An arginine lodged between a leucine and a cysteine sat in a loop at the centre of this site, with hydrophobic side chains beside it and more arginines around the rim. The target was a transposase family protein from Hyphomicrobiales, and the binder was an antibody Fv. All structures and outcomes were computed, not measured, with each effect coming from a comparison of predicted interfaces.

Target sequence: MDPLYDAVPGKPYYAISFRDVPETYILGGRCLICAHVGPVDRHRIERRWGAGEQLRYVGRHLRCLSCGNRVRNHFTIVGCYLNALIFPAAP

Starting binder: VH: QVQLVQSGAEVKKPGSSVKVSCKASGYISTYAFISWVRQAPGQGLEWMGRILTLSDTINYAQKFQGRVTITADKSTSTAYMELSSLRSEDTAVYYCAREDYGYWLDIPDEYWGQGTTVTVSS VL: QSVLTQPPSASGTPGQRVTISCSGSSSNIGEDFVNWYQQLPGTAPKLLIYDDNFRARGVPDRFSGSKSGTSASLAISGLQSEDEADYYCAAWDISLGAEVFGGGIKLTVL

Predicted complex (target, then binder):
């Protein structure tokens, strides 16, 4: 199961915008061909395309850095900042 | 500010081989596509092949399949292109080109070597 | 024969807008993105445009790229004498599993 559905429950992939994905999740790309998963710069993408833009449209520009594939790669979740951070107790 | 420095000019006899090196210096990214492109005198650009440094995936142009070998030594940041069974029509300037990526969806930083002249004559 | 077709030459005068064309097929320009390269005399090529219409780092906004179907165009507005160079289109061809270049077009600024 793609962890993107855990991060954005109730929306199919084609309907997900960048704004829908909580900032605590780490967005990445996944290759259709070799299944390699790799990093994206979400902040730079949102500045260039807009946070309201859909993942499926921007995903056409994903290039697998492992095998070079550009066909039907898609965004996925590669991590979560909440699991990696210790939040201080409220005063 | 990556710089690519290629090995020096070579004069070769038909039937021999040539190995051109391309060394990157400066800050380099984890992910790179390193391509080899040649240009015969007065002619256009001709793509020969590439290596992807993350996976060592290699693609060759069909014209050169069987004669070209592309390798990379990550410890020295040096890529190599070897062309065998040389003929006079292989006389050209050989370029390496490096596209550095930090991310799957990024503006590439692209760098070209200065070119290596290979002359094939008897 | 180059896989991508470009006219061999073009010309313009300073300040003019020039359009440089590139024709391909469904296996290259029709399926994948087009890059454009500039080669000044005696130098290595330089990336101008990537992914059809994005300018590479440091490229002035008077350079622009576009694509329609299996054809691509590079437009240069406000033509300057330093724009005199050879221009190449390039694209990945999925049928060949290789990058393909146009034959190049020599732009003369008169």
């Amino acid at each position: 199961m793609d962890p993107l559905y855990d991060a954005v429950p109730g929306k199919p992939y084609y309907a997900i915008s960048f704004r829908d994905v909580p900032e605590t999740y780490i967005l990445g790309g996944r290759c259709l061909i070799c299944a390699h998963v790799g990093p994206v710069d979400r902040h730079r993408i949102e500045r260039r395309w807009g946070a309201g833009e859909q993942l499926r449209y921007v995903g056409r520009h994903l290039r697998c850095l492992s095998c070079g594939n550009r066909v039907r790669n898609h965004f996925t979740i590669v991590g979560c900042y909440l699991n990696a951070l210790i939040f201080p107790a409220a005063p | 500010q990556v710089q690519l420095v290629q090995s020096g000019a070579e004069v070769k006899k038909p039937g021999s081989s040539v190995k051109v090196s391309c060394k990157a210096s400066g800050y380099i990214s984890t992910y790179a596509f390193i391509s080899w492109v040649r240009q015969a005198p007065g002619q256009g650009l001709e793509w020969m092949g590439r290596i992807l440094t993350l996976s060592d995936t290699i693609n060759y142009a069909q014209k050169f399949q069987g004669r070209v070998t592309i390798t990379a030594d990550k410890s020295t940041s040096t890529a190599y292109m070897e062309l065998s069974s040389l003929r006079s029509e292989d006389t050209a300037v050989y370029y390496c080109a490096r596209e550095d990526y930090g991310y799957w969806l990024d503006i590439p930083d692209e760098y070209w070597g200065q070119g290596t002249t290979v002359t094939v004559s008897s | 024969q180059s896989v991508l077709t470009q006219p061999p030459s073009a010309s313009g005068t300073p300040g003019q807008r020039v359009t440089i064309s590139c024709s391909g097929s469904s296996s290259n320009i029709g399926e994948d993105f087009v890059n454009w390269y500039q080669q000044l005399p005696g130098t290595a090529p330089k990336l101008l445009i990537y992914d059809d219409n994005f300018r590479a780092r440091g490229v002035p906004d008077r350079f622009s790229g576009s694509k329609s179907g299996t054809s691509a165009s590079l437009a240069i507005s406000g033509l300057q004498s330093e724009d005199e160079a050879d221009y190449y289109c390039a694209a990945w061809d999925i049928s060949l599993g290789a990058e393909v270049f146009g034959g190049g077009i020599k732009l003369t600024v008169l």

Numbering is sequential along each chain. Binder residues are marked VH or VL, and unmarked residues belong to the target. At the start, VH CDR3 lay across the target's strands and its Leu62 to Leu65 loop segment, VH CDR2 met Ser66 and Cys67, and VL faced Arg48, Trp49, His61 and Arg70. Each step was made on the best design so far, called the parent sequence.

In step 1, VH Asp106Glu/VL Asp32Tyr made the predicted binding far inferior to that of the parent sequence. VH Asp106 had formed a salt bridge with Arg44, and VL Asp32 with Arg70. The variant could not be placed reliably. Lengthening one acid or removing the other may have spoiled the charge pairing, but their effects were not separated.

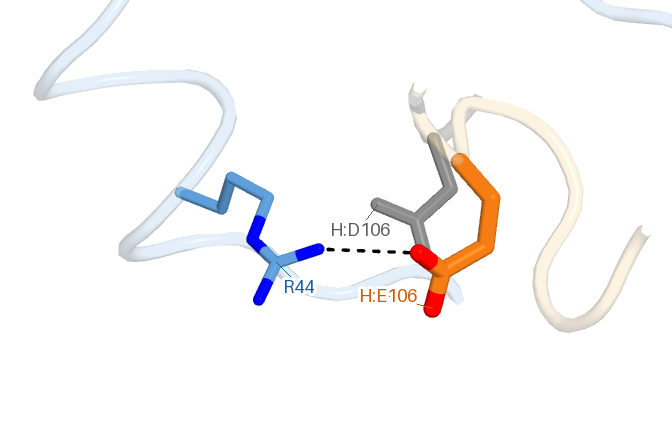
VH Asp106Glu beside target Arg44, with the old side chain gray, the new one orange and the target blue. Only one of the repeated predictions is pictured each time, with dashes for its possible hydrogen bonds; the text counts only contacts that most of the models share.

Step 2 tried VH Trp104Gly, and modelled binding dropped. This CDR3 tryptophan had rested against Gly29 to Cys31, His36 to Gly38 and Leu62 to Leu65, while its backbone hydrogen-bonded to those of Pro39 and Arg63. Glycine gave no dependable pose, probably because it emptied that pocket and loosened the loop.

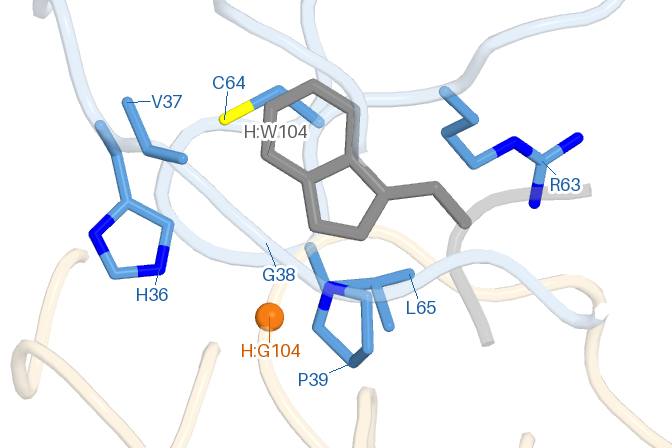
VH Trp104Gly laid onto the parent pose, with target His36 to Pro39 and Arg63 to Leu65.

Step 3 examined VH Trp104Glu, which diminished predicted binding. The model settled on no clear arrangement. Glutamate presumably could not replace the broad indole surface, and burying its charge near Val37 and Leu65 would be costly.

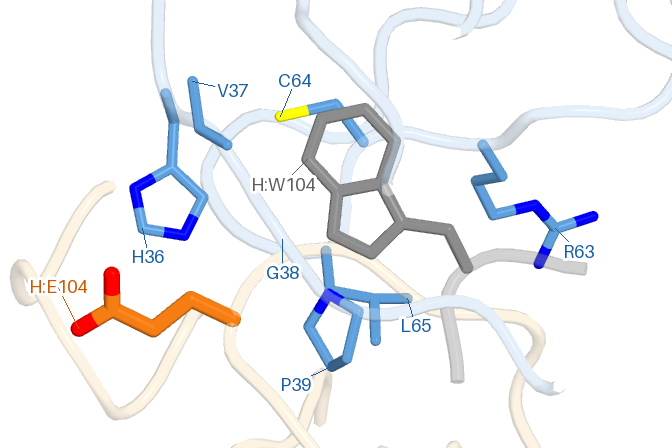
VH Trp104Glu laid onto the parent pose, with target His36 to Pro39 and Arg63 to Leu65.

VH Tyr101Asn was evaluated in step 4, and the result was predicted to bind about as tightly as the parent sequence. In CDR3, asparagine kept the contact with Leu65 but gave up the tyrosine's hydrogen bond and packing with Arg63. Gains elsewhere, including a hydrogen bond from VL Asp51 to His61, may have compensated. The tyrosine stayed.

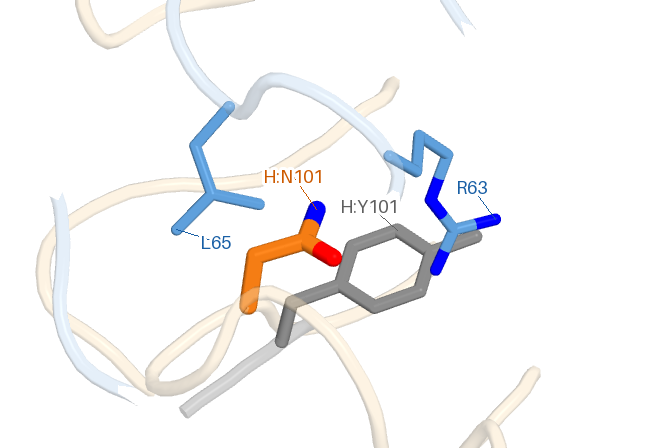
VH Tyr101Asn with target Arg63 and Leu65.

Following VH Arg50Phe/VH Tyr103Leu in step 5, the Fv was expected to bind far more weakly. VH Arg50 in CDR2 had only grazed Cys67 and Gly68, whereas VH Tyr103 in CDR3 had covered Pro39, Val40 and Asp41. Losing that ring was a plausible cause, but the variant's placement was uncertain and neither substitution was tested alone.

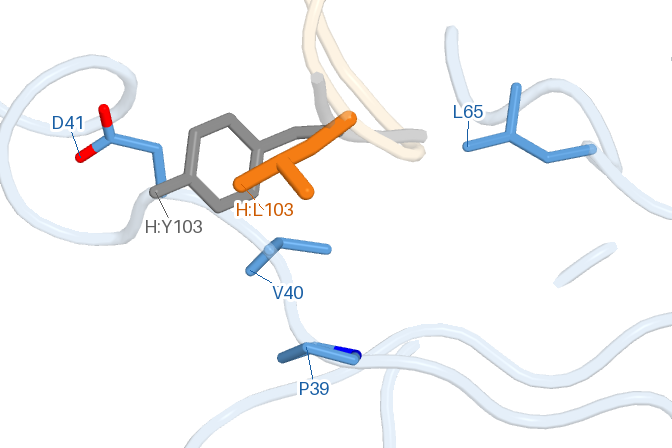
VH Tyr103Leu with target Pro39, Val40, Asp41 and Leu65.

For target binding, VH Leu105Gln in step 6 was computed to be inferior to the parent sequence. The CDR3 leucine had nestled among Ile45, Val58, His61 and Leu62. No trustworthy complex emerged with glutamine, whose polar amide probably suited this largely hydrophobic patch poorly.

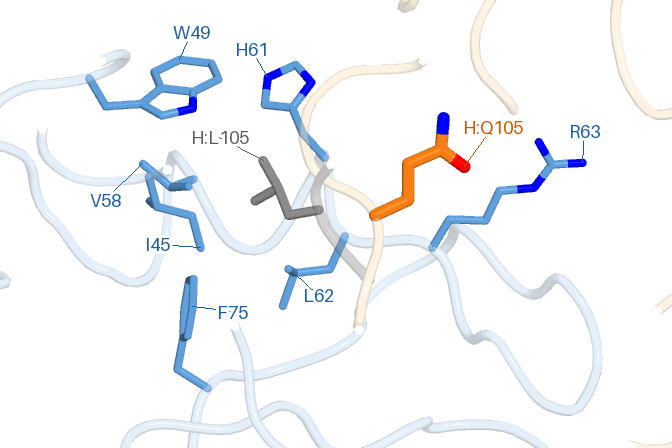
VH Leu105Gln with target Ile45, Trp49, Val58, His61 and Leu62.

Step 7 tried VH Leu105Trp, and modelled binding rose. Tryptophan kept Ile45 and His61, left Val58 and Leu62, and reached Arg44, Arg48 and Trp49. Its larger ring likely matched the aromatic and arginine side chains of this helical face. VH Trp104 also gained packing against Pro39, while VL Asp32 lost its salt bridge with Arg70. The variant became the parent sequence.

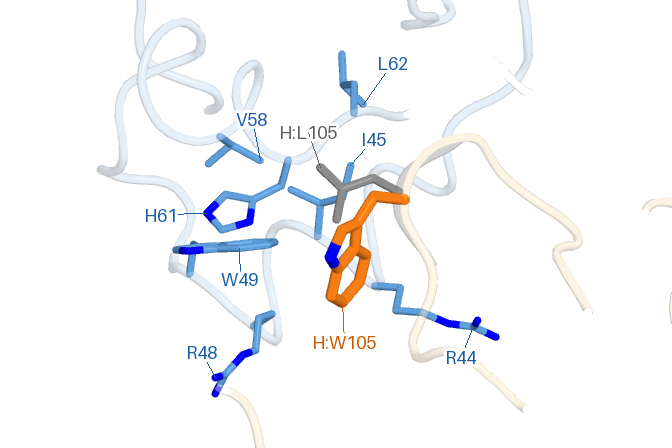
VH Leu105Trp with target Arg44, Ile45, Arg48, Trp49, Val58, His61 and Leu62.

Step 8 examined VH Tyr103Glu, which greatly diminished predicted binding and left the pose unresolved. The substitution removed the ring lying over Pro39 and Val40 and would have put an acid near Asp41. Lost packing, perhaps worsened by repulsion, would fit both this result and the earlier leucine-containing variant.

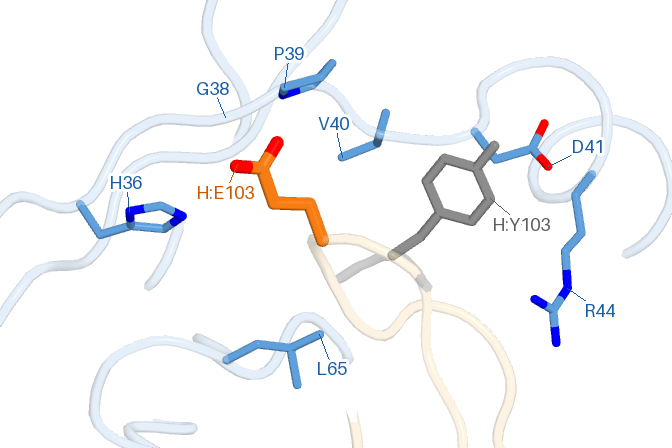
VH Tyr103Glu with target Pro39, Val40, Asp41 and Arg44.

VH Thr57Lys was evaluated in step 9 and gave a looser predicted binder than the parent sequence. The CDR2 threonine had hydrogen-bonded to the backbone of Ser66, whereas lysine leaned on Cys67. Farther away, VH Trp104 lost contact with Leu62 and VH Trp105 with Ile45, which may have mattered more than the local exchange.

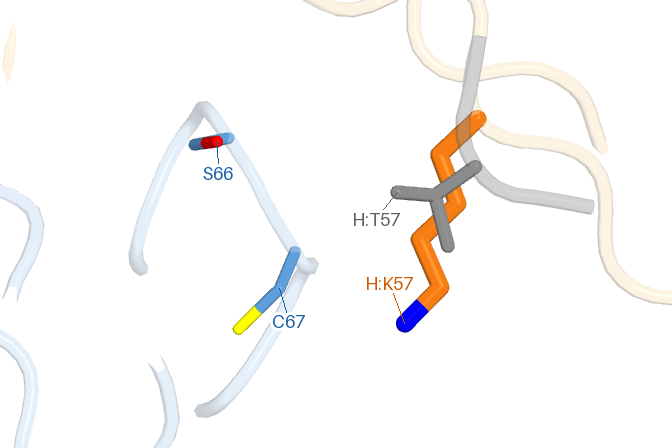
VH Thr57Lys with target Ser66 and Cys67.

Following VL Phe33Glu in step 10, modelled binding was far weaker. The CDR1 phenylalanine had lain against Arg60, His61 and Arg70, and the variant found no convincing position on the target. Although an acid might seem suited to such neighbours, they apparently favored a flat ring to rest on.

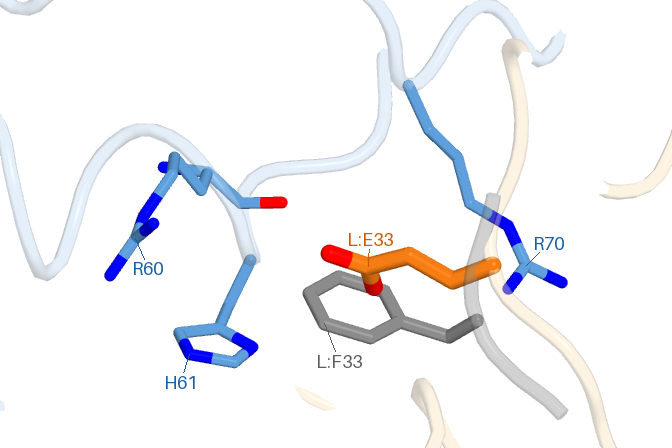
VL Phe33Glu with target Arg60, His61 and Arg70.

In step 11, VH Leu52Ile/VH Ile107Glu made the binder superior to the parent sequence in predicted binding. VH Ile52 in CDR2 kept Cys67 and added Ser66, while VH position 107 in CDR3 made no lasting contact before or after. VH Glu99 lost its salt bridge with Arg63. Either closer packing or extra negative charge near a basic site could have helped, and both substitutions were carried forward.

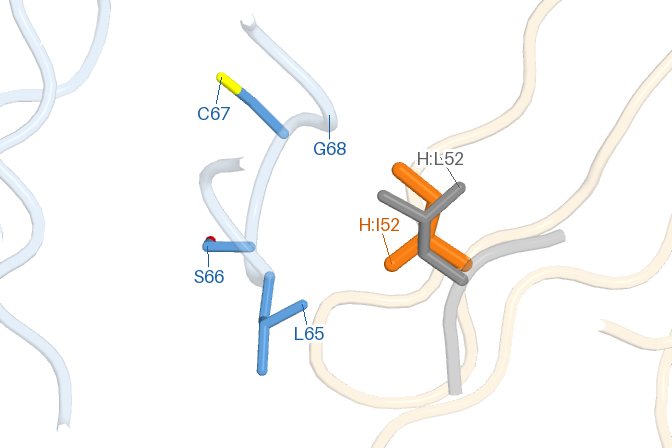
VH Leu52Ile with target Leu65, Ser66, Cys67 and Gly68.

Step 12 tried VH Thr57Arg, and computed binding held roughly steady. Like lysine, arginine traded the hydrogen bond to Ser66 for contact with Cys67, but this time nothing was lost elsewhere. That suggested the bond itself was dispensable. Threonine was retained.

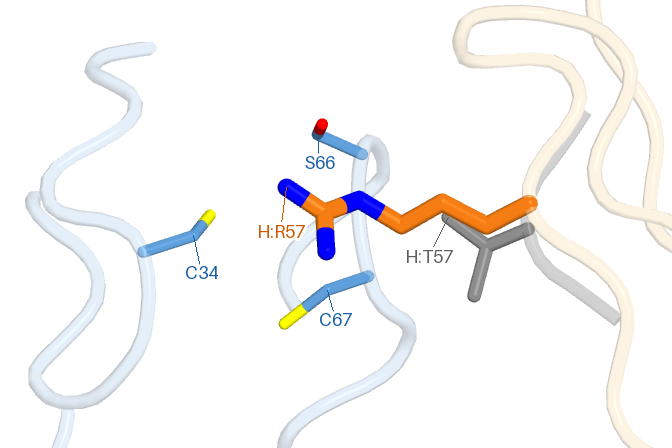
VH Thr57Arg with target Cys34, Ser66 and Cys67.

Step 13 examined VH Trp104His/VL Phe33Trp, and predicted binding was sharply diminished. VH His104 hydrogen-bonded to His36 but packed only against it and Gly38, and the backbone bonds to Pro39 and Arg63 disappeared. VH Trp105 also shifted off Arg48 and His61. VL Trp33 kept the phenylalanine's partners and added a hydrogen bond to the Arg60 backbone, so the histidine seemed the likelier cause, though it was not isolated.

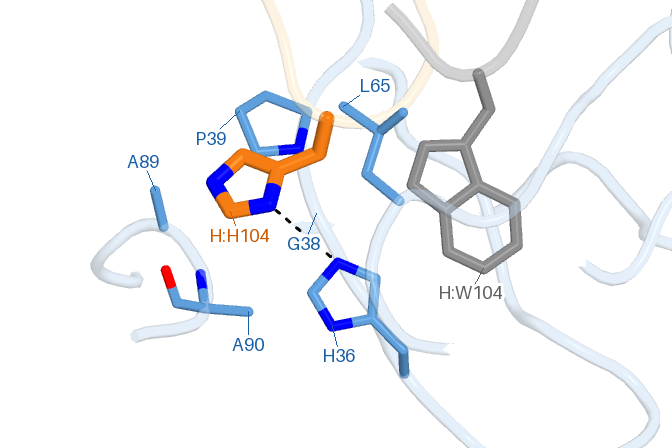
VH Trp104His, with the old binder laid onto the new pose, near target His36, Gly38, Pro39 and Leu65.

VH Gly102Lys was evaluated in step 14 and gave a tighter predicted binder, which became the parent sequence. Both residues merely brushed Pro39 and Leu65, so the contacts did not explain the gain. Replacing glycine may have stiffened CDR3.

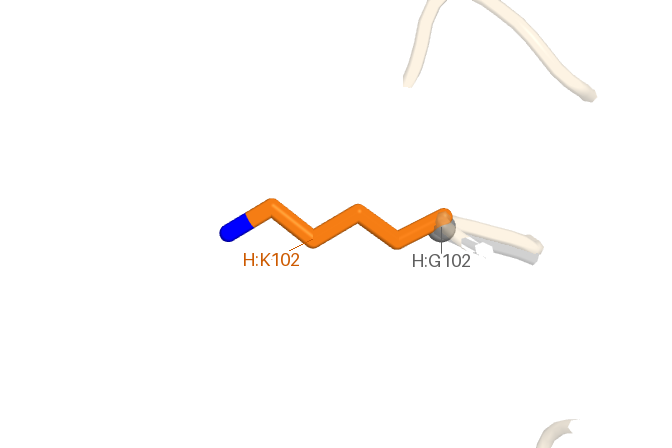
VH Gly102Lys, with no target residue near enough to be drawn.

Following VL Tyr50Ile in step 15, the Fv was expected to bind about as strongly as before. This framework tyrosine had hydrogen-bonded to Arg48 at the start, but had no persistent contact in the parent sequence, and isoleucine made none either. VL Phe54 lost touch with Trp49 at no evident cost. The substitution was not kept.

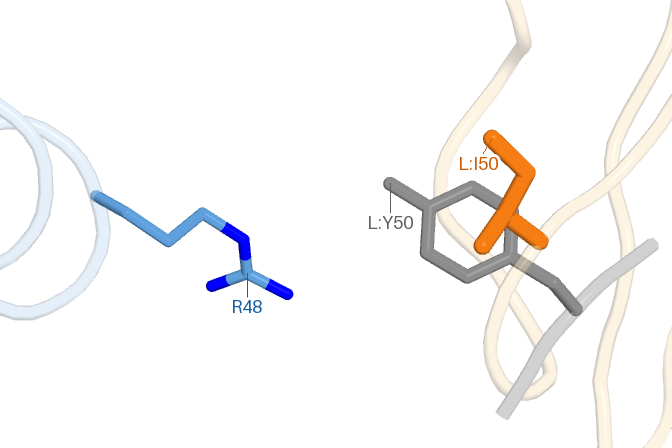
VL Tyr50Ile with target Arg48.

In step 16, VH Tyr31Met/VH Trp104Gln left modelled binding inferior to that of the parent sequence. VH Met31 in CDR1 touched Leu65 as the tyrosine had. VH Gln104 preserved the backbone bonds to Pro39 and Arg63 and added hydrogen bonds to the Gly29 and Leu65 backbones, but its packing shrank to Gly38 and Leu65. Polar bonds apparently could not replace a filled pocket, although the methionine may also have contributed.

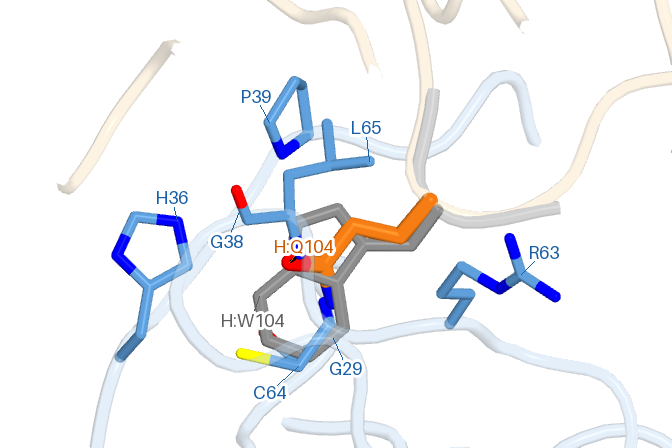
VH Trp104Gln with target Gly29, His36, Gly38, Pro39 and Arg63 to Leu65.

The best design overall came from step 14 and carried VH Leu52Ile/VH Gly102Lys/VH Leu105Trp/VH Ile107Glu. It was predicted to bind far better than the start, with a confidently modelled interface.

Final binder: VH: QVQLVQSGAEVKKPGSSVKVSCKASGYISTYAFISWVRQAPGQGLEWMGRIITLSDTINYAQKFQGRVTITADKSTSTAYMELSSLRSEDTAVYYCAREDYKYWWDEPDEYWGQGTTVTVSS VL: QSVLTQPPSASGTPGQRVTISCSGSSSNIGEDFVNWYQQLPGTAPKLLIYDDNFRARGVPDRFSGSKSGTSASLAISGLQSEDEADYYCAAWDISLGAEVFGGGIKLTVL

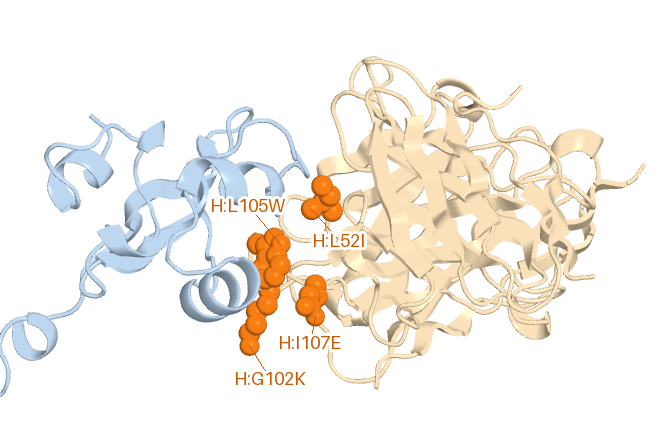
The whole final complex, with the target pale blue, the binder pale orange and side chains that differ from the start as orange spheres.

The predictions favored an aromatic core in VH CDR3: VH Tyr103 over Pro39 to Asp41, VH Trp104 filling the pocket beside Arg63, and VH Trp105 against the helical face around Arg48 and Trp49. They also favored a ring at VL position 33, against Arg60, His61 and Arg70. At the rim, the best design paired acids with arginines: VH Asp106 with Arg44, VL Asp51 with Arg70 and VL Glu31 with Arg72. VH Lys102 was preferred to glycine, and VH Ile52 and VH Glu107 were supported only as a pair. VH Asn101, VH Arg57 and VL Ile50 were tolerated without gain. The predictions argued against VH Lys57, against VH Asp106Glu/VL Asp32Tyr together, and most consistently against small, polar or acidic side chains at the core positions, however basic the surrounding surface.